# Nanobody mutations at the surface of an anti-anti-sigma factor

The starting design is a nanobody (VHH) set against a largely helical face of an anti-anti-sigma regulatory factor from Acidobacteriota.

Target sequence: MERLPSGGRQEPPGMTEAAVVYAGNYLNRLSGERIERECRLRLEAGCRTLIVNFRDTELVNSIGISILLGIIDIAQQYNASVTFAEVNAQTAALFEMLGLTRYVSLVQGESATNGPRPIWPMDC

Starting design: DVQLQASGGGSVQAGGSLRLSCVASQNLSNLPLVGWYRQVPGSQRERVALIGDEITLYAGSVEGRFTISRDNAKNSIYLQMNNLKPEDSAVYYCRASDSNAYWGQGTQVTVSS

A model of the two together, with the target as the first chain:
Amino acid sequence: MERLPSGGRQEPPGMTEAAVVYAGNYLNRLSGERIERECRLRLEAGCRTLIVNFRDTELVNSIGISILLGIIDIAQQYNASVTFAEVNAQTAALFEMLGLTRYVSLVQGESATNGPRPIWPMDC
Amino acid sequence: DVQLQASGGGSVQAGGSLRLSCVASQNLSNLPLVGWYRQVPGSQRERVALIGDEITLYAGSVEGRFTISRDNAKNSIYLQMNNLKPEDSAVYYCRASDSNAYWGQGTQVTVSS
Repeated sequence: MERLPSGGRQEPPGMTEAAVVYAGNYLNRLSGERIERECRLRLEAGCRTLIVNFRDTELVNSIGISILLGIIDIAQQYNASVTFAEVNAQTAALFEMLGLTRYVSLVQGESATNGPRPIWPMDC
Repeated sequence: DVQLQASGGGSVQAGGSLRLSCVASQNLSNLPLVGWYRQVPGSQRERVALIGDEITLYAGSVEGRFTISRDNAKNSIYLQMNNLKPEDSAVYYCRASDSNAYWGQGTQVTVSS
């Protein structure tokens, strides 16, 4: 059920809103499931632009990476876009080798200390 | 518009095997993320398996028993189900996506003890 409650005014199409979800230090089964749950809640609330931010992510494992595929899957069910942001060079190379960049926009972080974060006009 | 037709369901005793097939009406190579979900009456659909280019994801309850595969030349998605258990009984739906999500009509799997 993707419909918002009727009886109120909705934002016009074209407003830019984004949900930023942080992956944390270690991407594994536990953190992957947390991230997926948070993404799902934001999508259910109407958000259609997701940013998973890897700024603090130092380690990844295969189960955590597989859950990222699940996040992409649910976002597509809601016709939402997903960006993996601030991904360090090592993790970005791994995501590219595994084919994840075919499914999402990937914004690589410069040595994990890239400049100021992009400012979104509205948080979902 | 993409149509997905699932088949291969049926009744089998516990420990048996089934192979589900799903045929897409359009070129599956343009639908990079595909998978299988299942639903028992009264519950939400649950993800069973997904496959992209290099990565697969399985529900924990089916890992080691089920294998998802795709054949883009035949526009087909498959789910090989081995060591079936009564709790695997459900309607199985294939899905595929580009920027939109597409669902098959489902095929019933019934596993008896």

Numbering is sequential along each chain and follows no antibody scheme. Nothing is measured in the laboratory: all structures and outcomes are computed.

The binder's L33 in CDR1 and L50 and I55 in CDR2 cover a hydrophobic patch formed by target L69, L98, L100 and Y103. Binder D53 forms a salt bridge with target R102. In CDR3, R95 pairs with target D73, and S97 hydrogen-bonds to target Q76. From the framework, Y37 hydrogen-bonds to target D73 and Q77, and R47 pairs with target E36.

Each variant is made from and compared with the current lead, initially the starting design. All mutations are in the binder.

## CDR1 at the hydrophobic patch

Where L is changed to I at position 33, predicted affinity climbs sharply. Isoleucine keeps leucine's contacts with target L69, D73 and Y103 and adds target I72. The two side chains are isomers, so the gain probably reflects shape, with branching nearer the backbone fitting this surface better. The variant becomes the current lead.

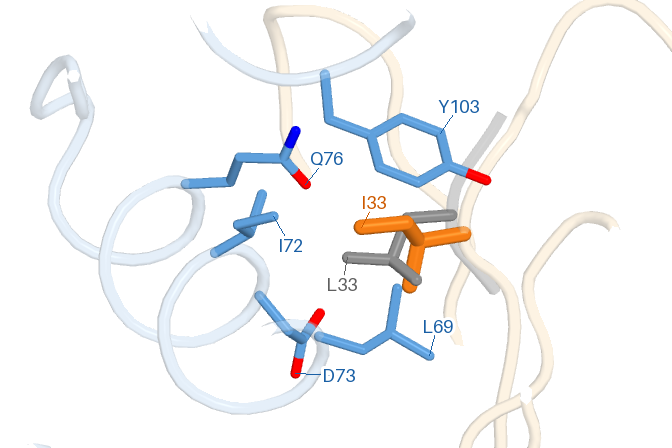
L to I at position 33 beside target L69, I72, D73 and Y103, with the old side chain gray, the new one orange and target residues blue. Each close-up shows one of several predicted models, with close polar atoms joined by dashes; the text goes by what most predictions agree on, which may be fewer bonds.

If I to W is applied at position 33, binding is expected to go down steeply. Tryptophan keeps target L69 and Y103 and reaches I65, L98 and L100, but leaves I72 and D73. The binder shifts, and its Y37 loses the hydrogen bonds to target D73 and Q77. The ring appears too bulky for the original seating, and I33 stays.

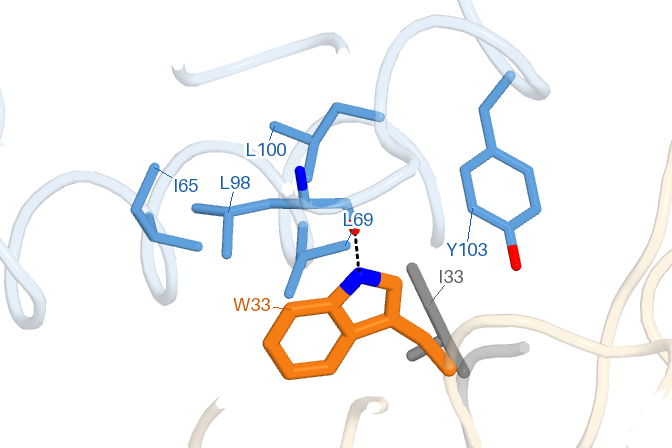
I to W at position 33, with the old binder laid onto the new pose, beside target I65, L69, L98, L100 and Y103.

## CDR2 and CDR3 along the helical face

With I to Q at position 51, predicted binding deteriorates greatly versus the current lead, and no reliable pose emerges. This CDR2 isoleucine only grazes target L69, so its contacts do not explain the loss. It may support the loop from within, a role that suits polar glutamine poorly.

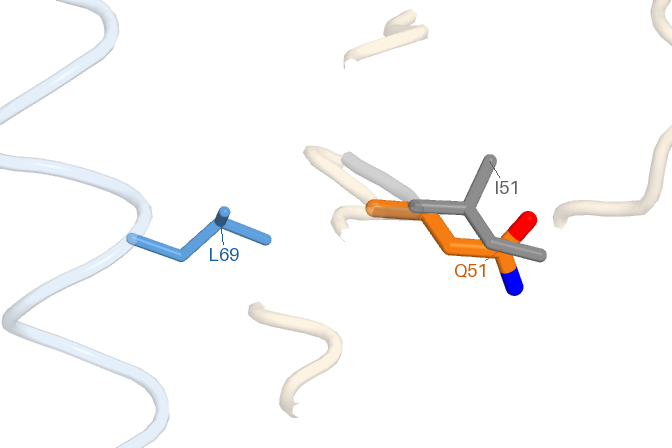
I to Q at position 51, laid onto the earlier design's pose, beside target L69.

For L to F at position 57, the predicted outcome is a large loss of affinity. The CDR2 leucine rests against target S66 and I67, whereas the phenylalanine variant cannot be placed with confidence. A rigid ring may fit poorly against this part of the helix.

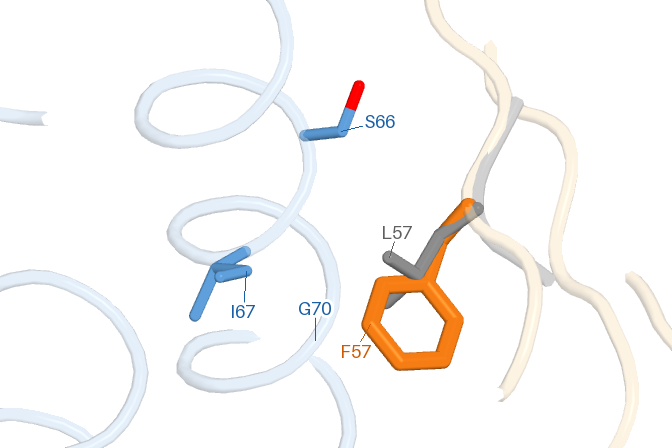
L to F at position 57 beside target S66, I67 and G70.

Where S to I at position 97 accompanies S to T at position 99, predicted affinity falls sharply, and the pose becomes uncertain. In the lead's CDR3, S97 hydrogen-bonds to target Q76, while S99 just brushes target N79. Isoleucine has no hydroxyl to make that bond, but this variant cannot separate the two mutations.

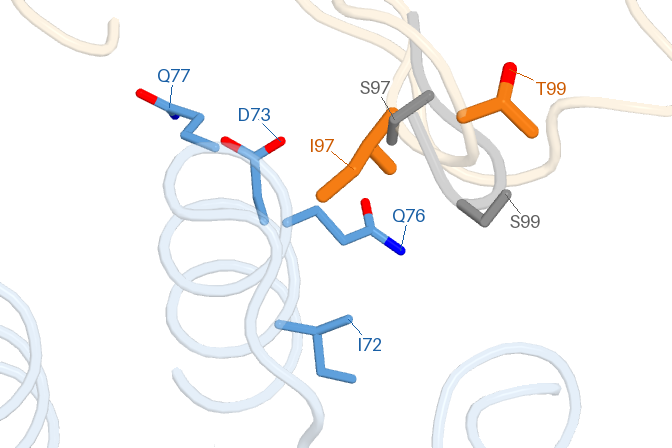
S to I at position 97 and S to T at position 99, laid onto the earlier design's pose, with target I72, D73, Q76 and Q77.

If D to R at position 53 and L to Y at position 57 are applied together, binding is expected to drop greatly. No dependable pose is found. The first mutation puts a positive charge where aspartate paired with target R102, and the second again brings a ring toward target S66 and I67. Either could be responsible.

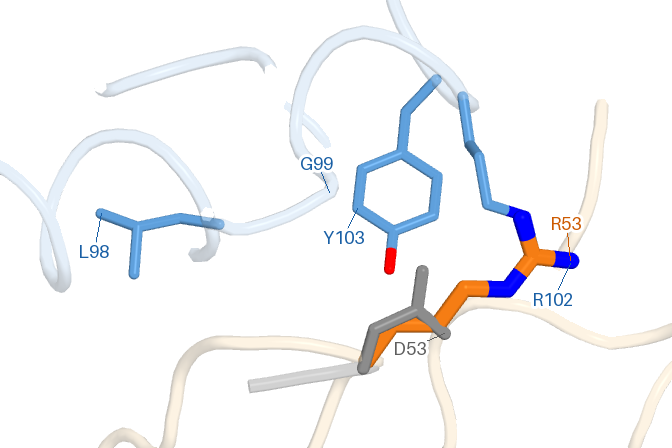
D to R at position 53, laid onto the earlier design's pose, beside target L98, G99, R102 and Y103.

With G to R at position 52 and I to T at position 55, modelled binding deteriorates severely, leaving no trustworthy pose. The lead's G52 lies close to target L69 and Y103, and its I55 packs against target S66, L69, L98 and L100. Both mutations bring polar groups to a hydrophobic surface, a plausible but shared cause. The lead still carries only the position 33 mutation.

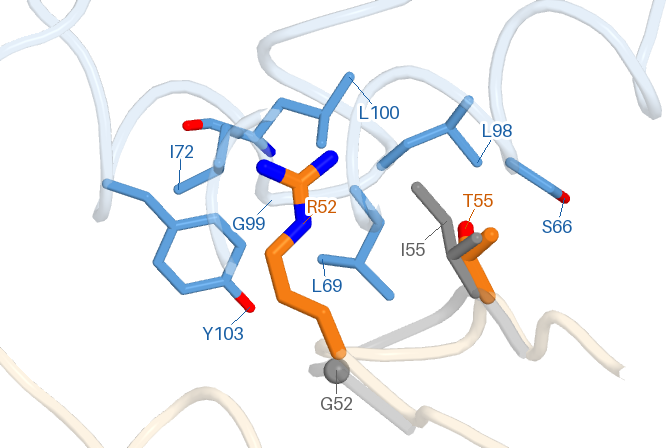
G to R at position 52 and I to T at position 55, laid onto the earlier design's pose, with target S66, L69, L98, L100 and Y103.

## CDR1 beside target Y103

For P to L at position 32, the predicted outcome is a gain of affinity. Proline packs against target Y103 and makes a backbone hydrogen bond to it, whereas leucine hardly meets it. Instead, binder N30 takes up a backbone hydrogen bond to target Y103, binder L31 reaches target R102, and binder D53 reaches target G99. Removing proline's constraint may let the loop settle differently. This variant becomes the current lead.

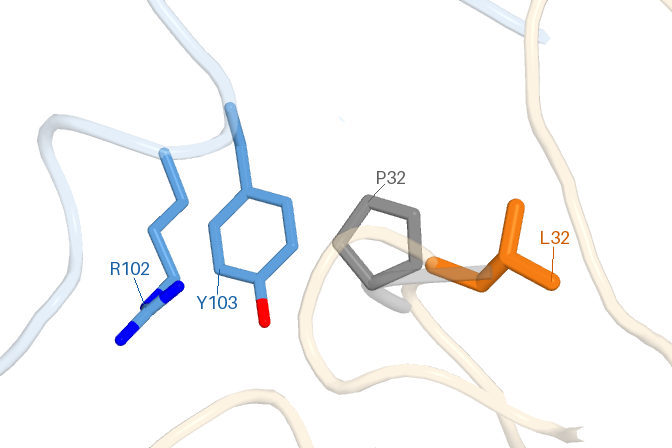
P to L at position 32 beside target R102 and Y103.

Where I reverts to L at position 33, predicted affinity slips. Leucine touches target L69 and D73 but loses I72 and Y103. Binder L32 engages target Y103, while the recently gained contacts of binder N30 and L31 disappear. Side-chain shape again seems to matter, and I33 is retained.

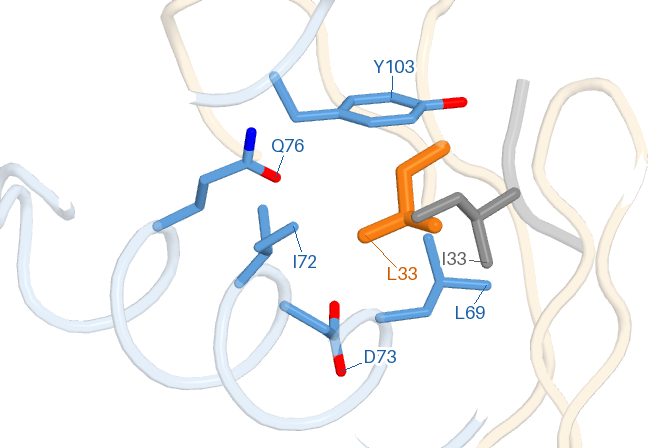
I to L at position 33 beside target L69, I72, D73 and Y103.

## The CDR3 edge and the CDR2 patch

If S to D is applied at position 99, binding is expected to go down sharply, with no convincing pose. The serine makes only marginal contact with target N79, which does not account for so large an effect. The added charge may disturb CDR3 itself.

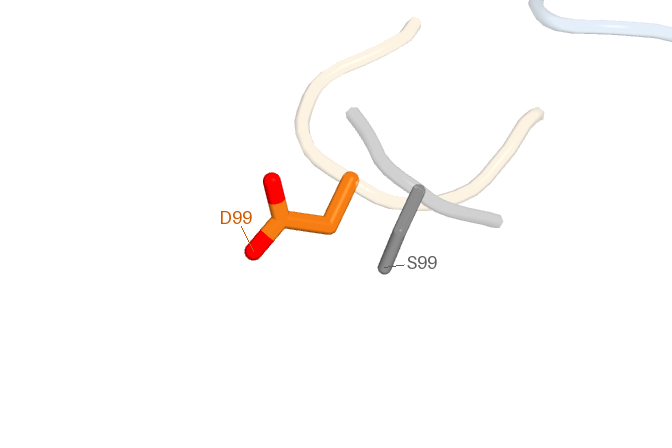
S to D at position 99, with no target residue close enough to be drawn.

With I to L at position 55 and D to G at position 98, predicted binding improves over the current lead. Binder L55 keeps target L98 and L100 and trades S66 and L69 for I65. Binder position 98 only skims target Q76, before and after. Different hydrophobic packing could help, as could a more flexible, less charged CDR3, so neither mutation can be credited alone. Both carry forward in the new lead.

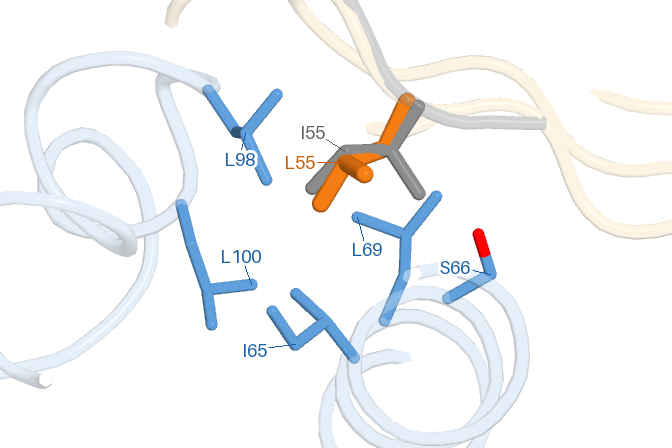
I to L at position 55 beside target I65, S66, L69, L98 and L100.

For I to L at position 33 combined with L to H at position 55, the predicted outcome is a large loss of affinity. Binder L33 again misses target I72 and Y103. Histidine keeps target I65 and hydrogen-bonds to target S62, but leaves L98 and L100, and binder D53 loses its salt bridge to target R102. One new polar contact apparently cannot offset these losses, although each mutation's share is unresolved.

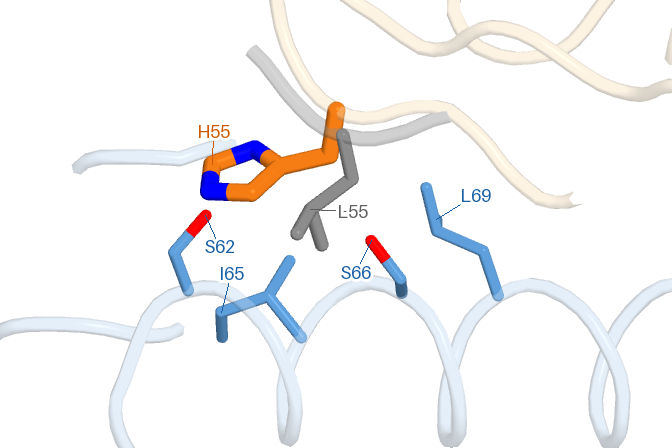
L to H at position 55, with the old binder laid onto the new pose, beside target S62, I65, S66 and L69.

## CDR1 and CDR2 around target L69 and Y103

Where G is changed to L at position 52, predicted affinity declines. Leucine packs against target L69, which glycine only approaches. However, the neighbouring binder D53 loses both its salt bridge to target R102 and its backbone hydrogen bond to target Y103. The added side chain seems to displace a more valuable partner.

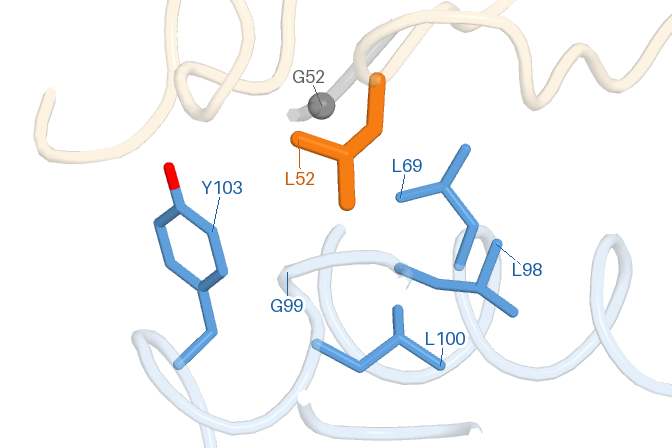
G to L at position 52 beside target L69, L98, G99, L100 and Y103.

If L to E is applied at position 32, binding is expected to fall steeply. Leucine lightly touches target Y103, whereas glutamate finds no stable contact and the binder shifts. A charge may be unwelcome in this part of CDR1, but the contacts give no clear cause.

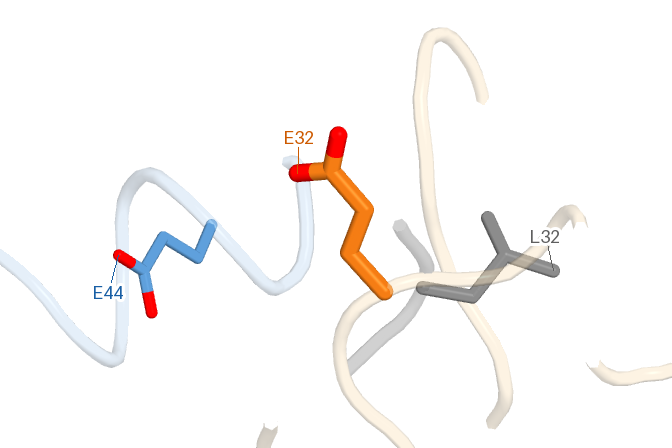
L to E at position 32, with the old binder laid onto the new pose, near target E44.

With G to V at position 52, modelled binding deteriorates greatly, and no pose is reliable. Valine is smaller than leucine yet fares worse, so bulk alone is not the explanation. Beside target L69 and Y103, the loop may need a backbone shape that glycine allows and valine particularly resists.

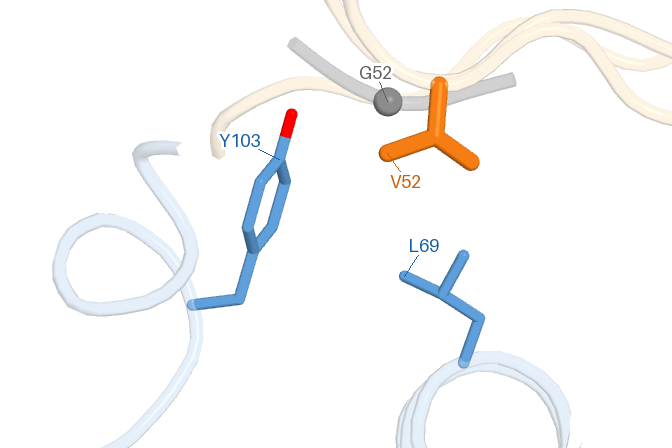
G to V at position 52 beside target L69 and Y103.

For I to L at position 33, now alone in the lead carrying L55 and G98, the predicted outcome is a loss of affinity. This time leucine keeps target L69, I72 and D73 but loses Y103. Across the variants, only isoleucine touches target I72 and Y103 at once, which may underlie its advantage.

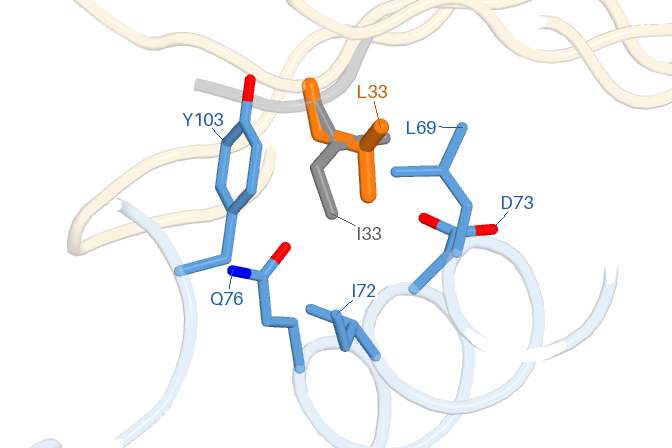
I to L at position 33 beside target L69, I72, D73, Q76 and Y103.

## CDR3 beside target Q76

Where S is changed to G at position 99, predicted affinity is essentially preserved. Serine brushes target N79, and glycine brushes both Q76 and N79. The hydroxyl therefore seems dispensable, even though aspartate is poorly tolerated here. The current lead keeps S99.

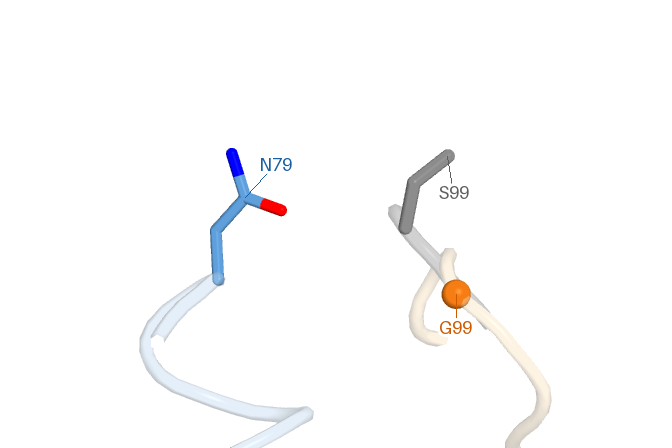
S to G at position 99 beside target N79.

If S to I is applied alone at position 97, binding is expected to go down sharply. Isoleucine rests on target D73 and gives up serine's hydrogen bond and packing with target Q76. In this lead the mutation suffices for a large predicted loss, suggesting that the site suits a small polar side chain.

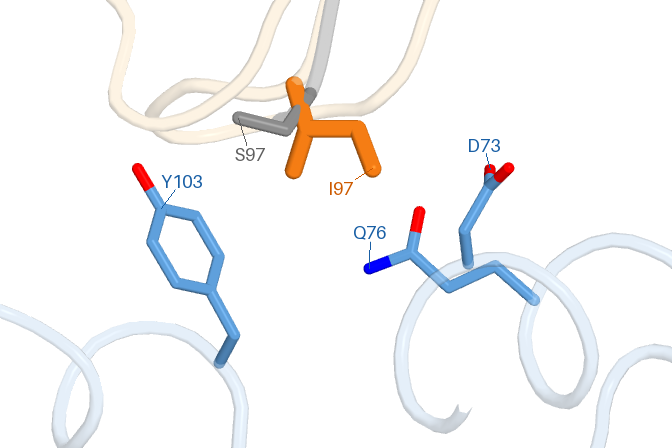
S to I at position 97, with the old binder laid onto the new pose, beside target D73, Q76 and Y103.

## The interface as a whole

The best design overall carries P to L at position 32, L to I at position 33, I to L at position 55 and D to G at position 98. Its interface is modelled with confidence, and it is predicted to bind far better than the starting design.

Final design: DVQLQASGGGSVQAGGSLRLSCVASQNLSNLLIVGWYRQVPGSQRERVALIGDELTLYAGSVEGRFTISRDNAKNSIYLQMNNLKPEDSAVYYCRASGSNAYWGQGTQVTVSS

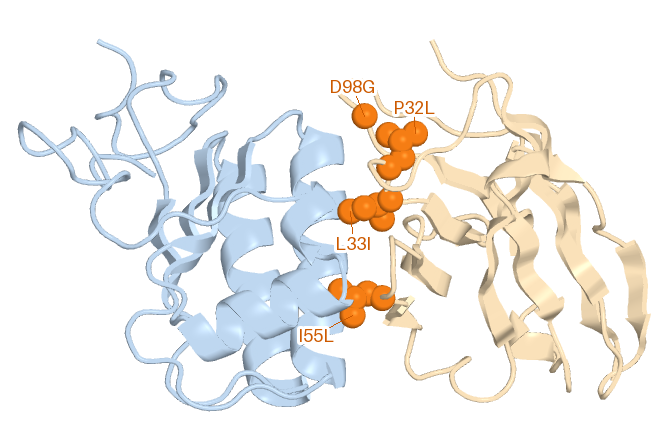
The final complex, with the target pale blue, the binder pale orange and side chains that differ from the start shown as orange spheres.

The predictions favor closely fitting aliphatic side chains over the target's hydrophobic patch. Binder position 33 does best with isoleucine, spanning target L69, I72, D73 and Y103. Leucine at 55 covers target I65, L98 and L100, although its benefit is not separated from that of binder G98. Leucine also suits position 57, against target S66 and I67, and position 32, where it probably acts through loop shape. The predictions further favor keeping binder I51 and G52.

Around this core, the favored design keeps its polar partners: binder D53 for target R102 and binder S97 for target Q76. Binder Y37 and R95 at target D73 and Q77, and binder R47 at target E36, also contribute contacts but are never varied.

The predictions disfavor aromatic rings at binder positions 33 and 57, the side chains tried at 52, glutamine at 51, isoleucine at 97 and acidic residues at 32 and 99. Polar residues at 55 and arginine at 53 also look unfavorable, though they appear only alongside other mutations.